The target was a PAS domain-containing protein from Rhodospirillales.

Target sequence: MFRKRLPLSDLTAPLTDVLDHWRARGGEDLACAWSQFEMHFLPPQVLPTTLVIDVFDDVNANKYRFWGSKMTLIHGKDMTGRSPYELSPPELAEDLRKQHLEIRENRAACAHVLGFALESGLTQTHTILRLPLSDDSQSVSHIVGVVWYSPETLKRLEKKGLGSLFGP

Starting binder sequence: SEEELIVQDIRGFLKAQGIPYSRAIELFKQAIEHAKKDKKYSKEQNAADVAYRKLAIVVAKIMEIEEDLENGN

Predicted complex (target, then binder):
């Protein structure tokens, strides 16, 4: 696994639409509450690869409030209501903990490219945008993560058993 | 299907935000109107706009039935 920070100016659609939406809601001033995010005004295609985390003072209490349906297909488990730090492998869980602590401290949007070596020997990459929200404008109460996969990555997922994605 | 996954995610997201059924029709109407006015949409996005409209109709019918049952008391 590798992770590379991506300047927000390097994002492309649809992630730029999500970032612009967050900014329009006062996100950079930590003024966007969870109830005010109103993601239904964004293209619906982002939701299957979206996740939302409830953030607490004790980072170990963090849990997924929303877990997009394609995230289940990609990670092999529905993480709704579960700790991000239960994800496999342990290196991913450790990296997520670090990321969630950093965004809580920095109170700022960030983006990264992540790459994984698959058992097939292929490297799979994706981009994630993470957006802090605050219910009190003082502390981060939620993190919205929106993931983008290239069409080539989606085609590989289809070849690996698209039928298993939509049936038993 | 892709549509079934998107429907599942919209319903799950509404639940995660605590948005009641009584408001869901208005939200789907707003999403449809937003999509119609968004000049950034491509042909692939038009298929998603059609799916949203169909979803709003199905959800509206379910909510109408639920309201009828409640008002029939």

All structures were computed, and the effect of each mutation was inferred from the predicted interface rather than measured.

## Mutant 1: D9Y, A48T

Relative to the starting design, the first reference, D9Y with A48T was predicted to destabilize the complex strongly. Asp9, on the binder's first helix, had lain against target Leu47, Pro48 and Phe66 and hydrogen-bonded to the backbone and side chain of Ser69. The mutant could not be placed reliably. Since binder Ala48 had made no stable contact, a poor fit of the bulky tyrosine was the likelier cause.

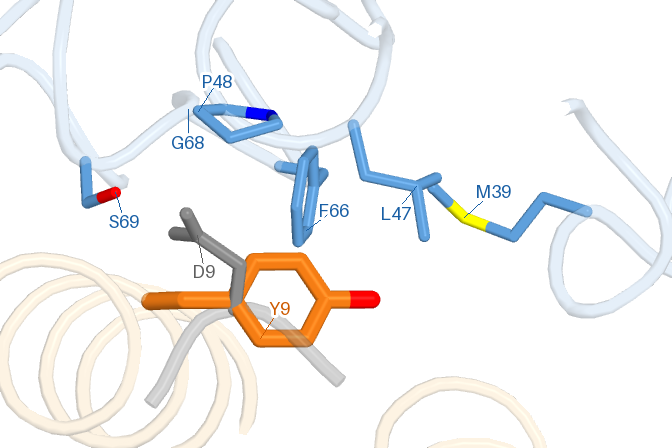
D9Y near target Leu47, Phe66 and Ser69, with the old side chain gray, the new one orange and target residues blue. Only one of the repeated predictions is pictured each time, with dashes for its possible hydrogen bonds; the text counts only contacts that most of the models share.

## Mutant 2: D9R, F13E, Q30F

Together, D9R, F13E and Q30F were predicted to be highly destabilizing, leaving no dependable binding mode. Binder Phe13 had rested on target Met39, Leu47 and Phe66, and binder Gln30 on target Phe41. Reversing the charge at position 9 or placing a carboxylate in that hydrophobic patch could each have been responsible.

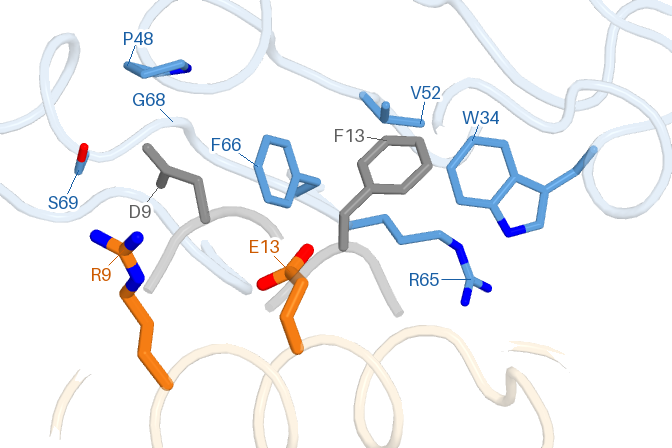
D9R and F13E superimposed on the reference pose, near target Trp34, Val52, Phe66 and Ser69.

## Mutant 3: D9K, F13W

A large destabilization was predicted for D9K with F13W, and the binder's position became uncertain. Lysine cannot accept hydrogen bonds from target Ser69 as aspartate can. Tryptophan preserved an aromatic side chain at position 13, but the effect of its extra bulk could not be judged separately.

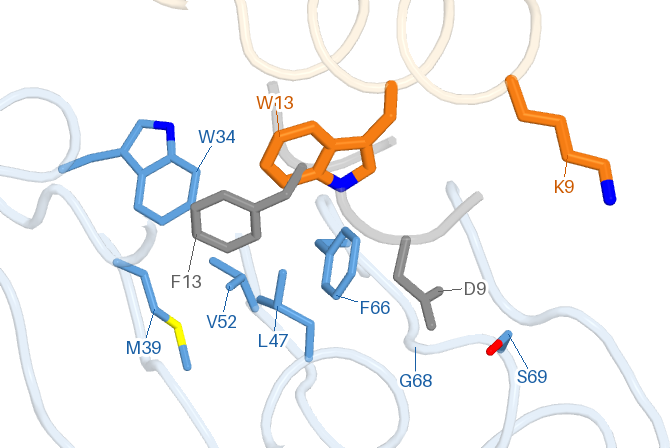
D9K and F13W superimposed on the reference pose, near target Met39, Leu47, Phe66 and Ser69.

## Mutant 4: D9V, F13Y, Q17W

The combination of D9V, F13Y and Q17W was predicted to destabilize the complex severely. No reliable interface emerged, but all three altered the polarity of a contact site. Valine removed the carboxylate facing target Ser69, tyrosine added a hydroxyl in nonpolar surroundings, and tryptophan replaced the amide that had bonded to the backbone of target Trp34.

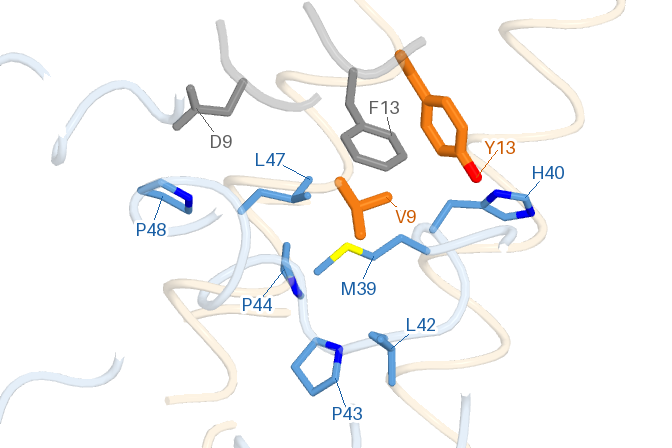
D9V and F13Y superimposed on the reference pose, near target Met39, Pro44, Leu47 and Pro48.

## Mutant 5: L5S, D9E, F13L

With L5S, D9E and F13L, the complex was predicted to be much less stable and lacked a well-defined arrangement. Binder Leu5 had covered target Ser69 and Lys70. Glutamate retained the charge at position 9, so side-chain length may have mattered there, although the smaller residues at positions 5 and 13 also gave up hydrophobic surface.

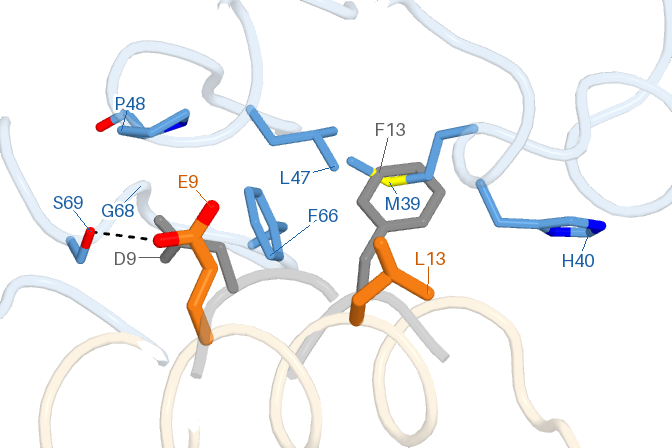
D9E and F13L beside target Met39, Leu47, Phe66 and Ser69.

## Mutant 6: L5M, Y41W

L5M with Y41W left the predicted stability essentially unchanged. Binder Met5 kept the contacts with target Ser69 and Lys70 and reached Leu73, while Trp41, in a binder loop, met target Pro43. The added contacts brought no evident benefit, and the starting design remained the reference.

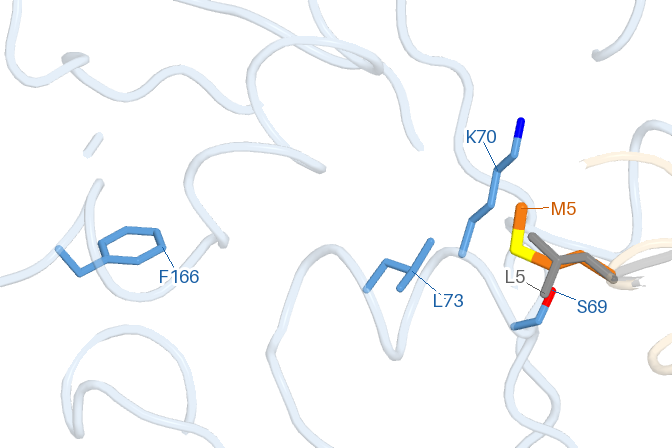
L5M beside target Ser69, Lys70, Leu73 and Phe166.

## Mutant 7: A16L, Q45H

The pair A16L and Q45H was predicted to destabilize the complex. The backbone of binder Ala16 had hydrogen-bonded to target Trp34 and Arg65. Leucine touched both residues and Phe66 but lost those bonds, perhaps because its bulk held the helix away. Binder position 45 made no persistent contact in either design.

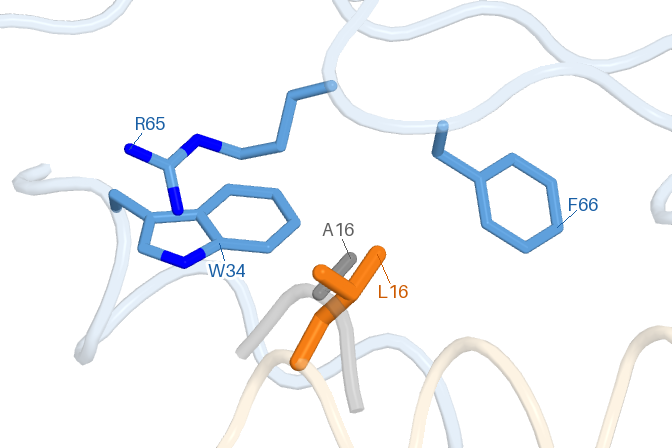
A16L beside target Trp34, Arg65 and Phe66.

## Mutant 8: G12R, M63W

G12R with M63W was predicted to stabilize the complex, and this mutant became the reference. Binder Gly12 had only grazed target Phe66, whereas arginine lay against it and hydrogen-bonded to the backbone of Trp67. The binder also shifted, bringing its Ile6 onto target Pro44, Gln45 and Pro48. Position 63 stayed outside the interface, which suggested that arginine, with its long aliphatic stem and polar tip, contributed more, although neither mutation was tested alone.

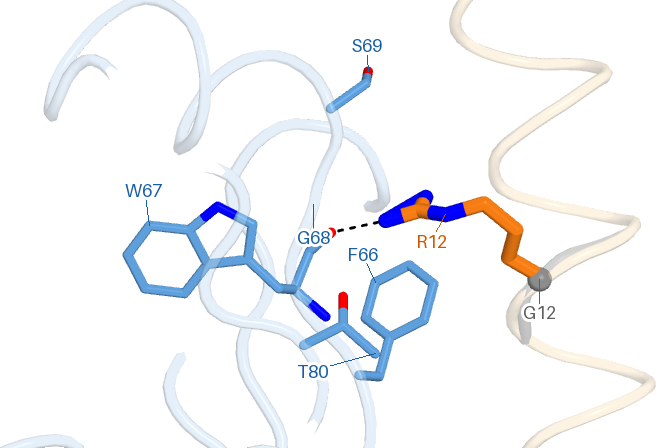
G12R beside target Phe66, Trp67, Gly68 and Thr80.

## Mutant 9: Q30E, A31G

Q30E and A31G had no appreciable effect on predicted stability and were not retained. On the second helix, binder Ala31 had contacted target Phe41, which Gln30 only brushed; both replacements merely skimmed target His40. New contacts from binder Ile10, Leu14 and Phe28 to target Met39 may have offset the losses.

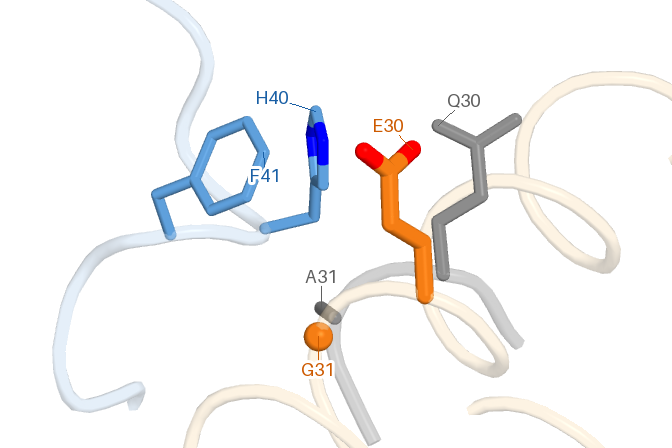
Q30E and A31G beside target His40 and Phe41.

## Mutant 10: Q17M, R53F

Introducing Q17M and R53F was predicted to destabilize the complex greatly. Binder Gln17 had hydrogen-bonded to the target backbone at Trp34 and Phe37, and Arg53, on the binder's third helix, had done so at His40, Phe41 and Leu42. Neither new side chain could donate such bonds. Met17 hardly reached the target, while Phe53 kept the contact with target Pro44.

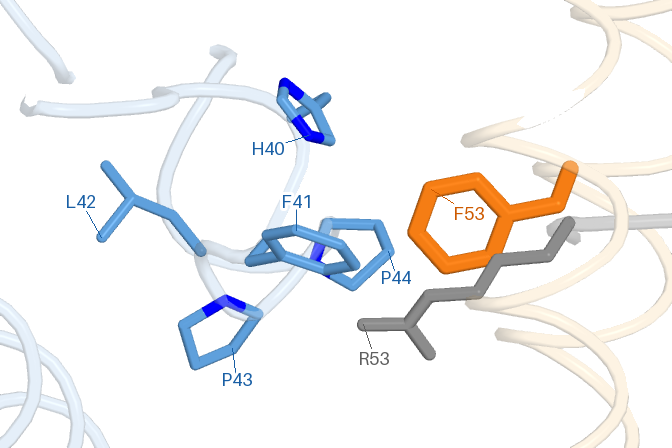
R53F beside target His40, Phe41, Leu42 and Pro44.

## Mutant 11: R12D, R53F

R12D with R53F was predicted to be roughly neutral, so the reference stood. Binder Asp12 still touched target Phe66 but made no bond to Trp67, and Phe53 settled against target His40 as the binder moved. Phenylalanine could thus be tolerated at position 53, which pointed to Q17M, alone or in combination, as the liability in the preceding mutant.

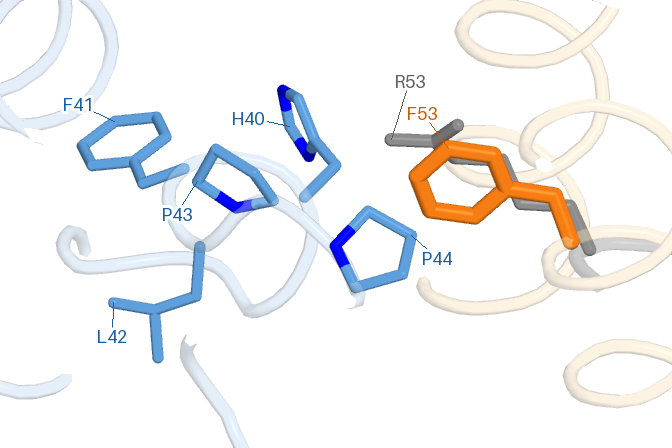
R53F alongside the target segment from His40 to Pro44.

## Mutant 12: I10L, A16I, F28S

For I10L, A16I and F28S, the prediction was a severe destabilization, with no trustworthy placement of the binder. Its Ile10 had contacted target Leu47, and its Phe28 target His40. Branched isoleucine may have obstructed the close backbone approach at position 16, as proposed for leucine, but the other mutations could also have contributed.

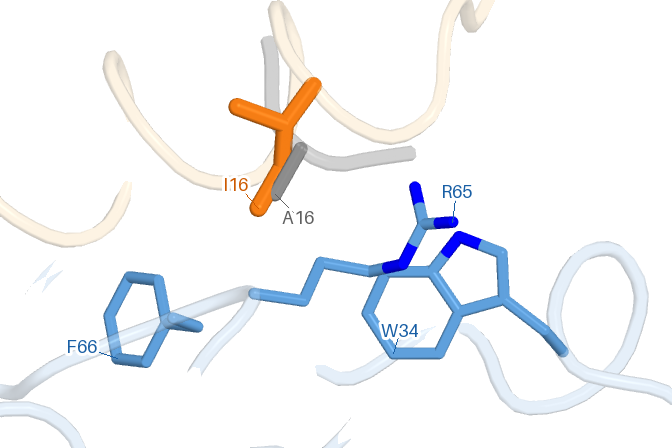
A16I beside target Trp34, Arg65 and Phe66.

## Mutant 13: R12K, Y52E

R12K combined with Y52E lowered the predicted stability. Binder Lys12 reproduced the interactions of arginine with target Phe66 and Trp67. Binder Tyr52, however, had leaned on target Pro44 and Gln45, which glutamate scarcely touched. Aromatic rings pack well against proline, making the lost tyrosine the more plausible cause.

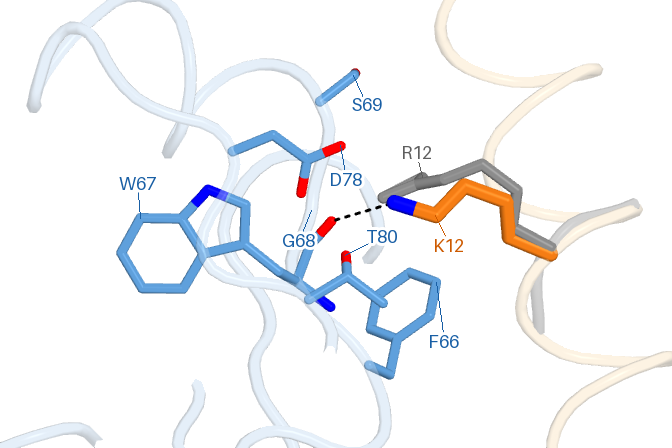
R12K beside target Phe66, Trp67, Asp78 and Thr80.

## Mutant 14: D49S, R53F

D49S and R53F were predicted to stabilize the complex, and both entered the reference. Binder Asp49 had touched target Pro43 and hydrogen-bonded to Gln45, whereas serine made only glancing contact. Phe53 exchanged the arginine's hydrogen bonds for packing against target His40 and Pro44. Because earlier mutants containing R53F had brought no gain, its neighbor may have mattered: a small, neutral residue one helical turn away might suit the ring better than a carboxylate.

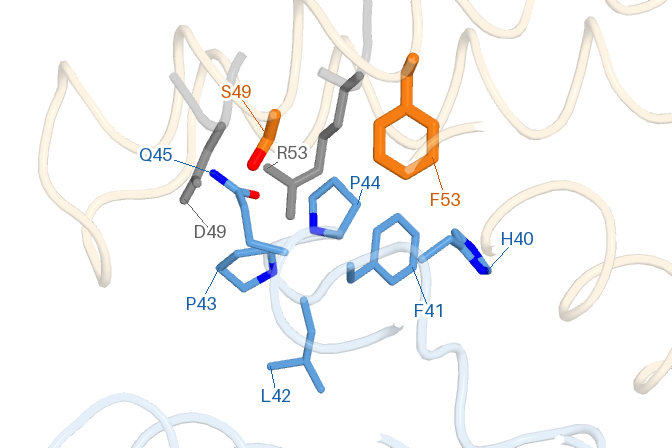
D49S and R53F beside target His40, Pro43, Pro44 and Gln45.

## Mutant 15: L5M, R11A, A31G

Adding L5M, R11A and A31G gave a predicted stabilization, and all three were carried forward. Binder Leu5 had by now contacted only target Ser69, while the longer, flexible methionine also reached Lys70 and Leu73. Position 11 had no regular partner, and Gly31 largely withdrew from target His40. Elsewhere, binder Ile10 gained target Met39 and Leu47. L5M and A31G had each appeared in a neutral mutant, so the contacts did not single out a cause.

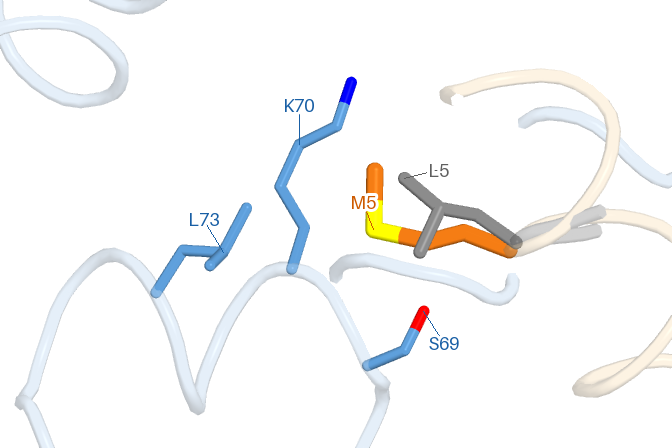
L5M beside target Ser69, Lys70 and Leu73.

## Mutant 16: D9H, Q17W

D9H with Q17W was predicted to destabilize the complex strongly, and no credible bound structure resulted. Both mutations put rings in place of compact polar groups, probably disrupting the bonds from binder Asp9 to target Ser69 and from binder Gln17 to target Trp34 and Phe37.

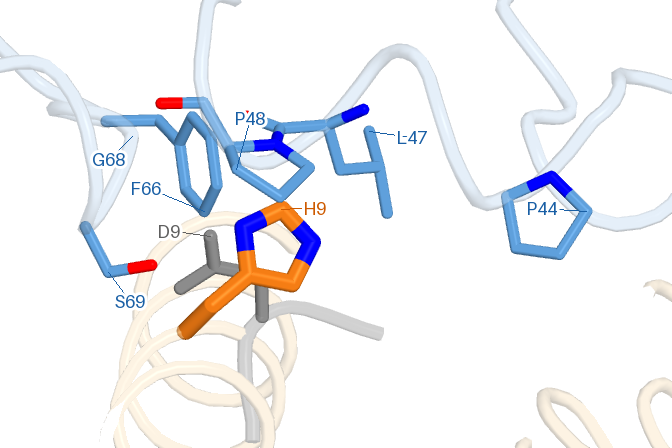
D9H superimposed on the reference pose, near target Leu47, Pro48, Phe66 and Ser69.

## Final design and target preferences

Mutant 15 was the best design overall, with a complex predicted to be far more stable than the original. It carried L5M, R11A, G12R, A31G, D49S, R53F and M63W.

Final binder sequence: SEEEMIVQDIARFLKAQGIPYSRAIELFKQGIEHAKKDKKYSKEQNAASVAYFKLAIVVAKIWEIEEDLENGN

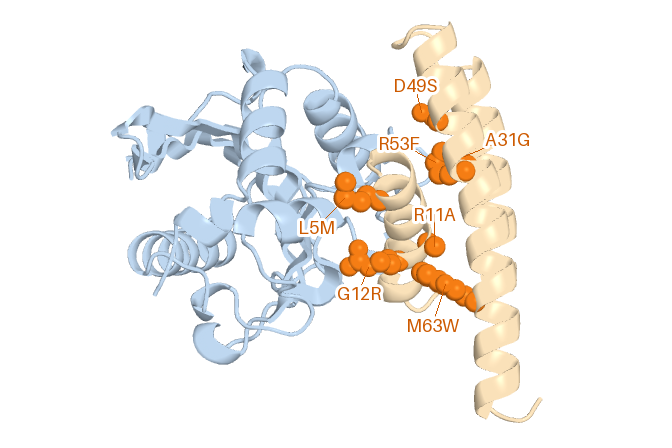
The final complex, with the target pale blue, the binder pale orange and side chains differing from the start as orange spheres.

The predictions favored an interface carried mainly by the binder's first helix. They supported a short carboxylate at position 9 for target Ser69, phenylalanine at 13 for the hydrophobic patch around target Met39, Leu47 and Phe66, a small residue at 16, and glutamine at 17 for the target backbone. Methionine at 5 and arginine at 12 accompanied gains, although neither appeared indispensable. On the third helix, the preferred combination placed aromatic residues at 52 and 53 against target Pro44, with serine at 49.

The predictions argued against replacing binder Asp9, Phe13 or Gln17, enlarging Ala16, or exchanging Tyr52 for an acidic residue. Every mutant combined several mutations, so these preferences remained inferences, particularly for Phe13, which was only ever changed together with Asp9.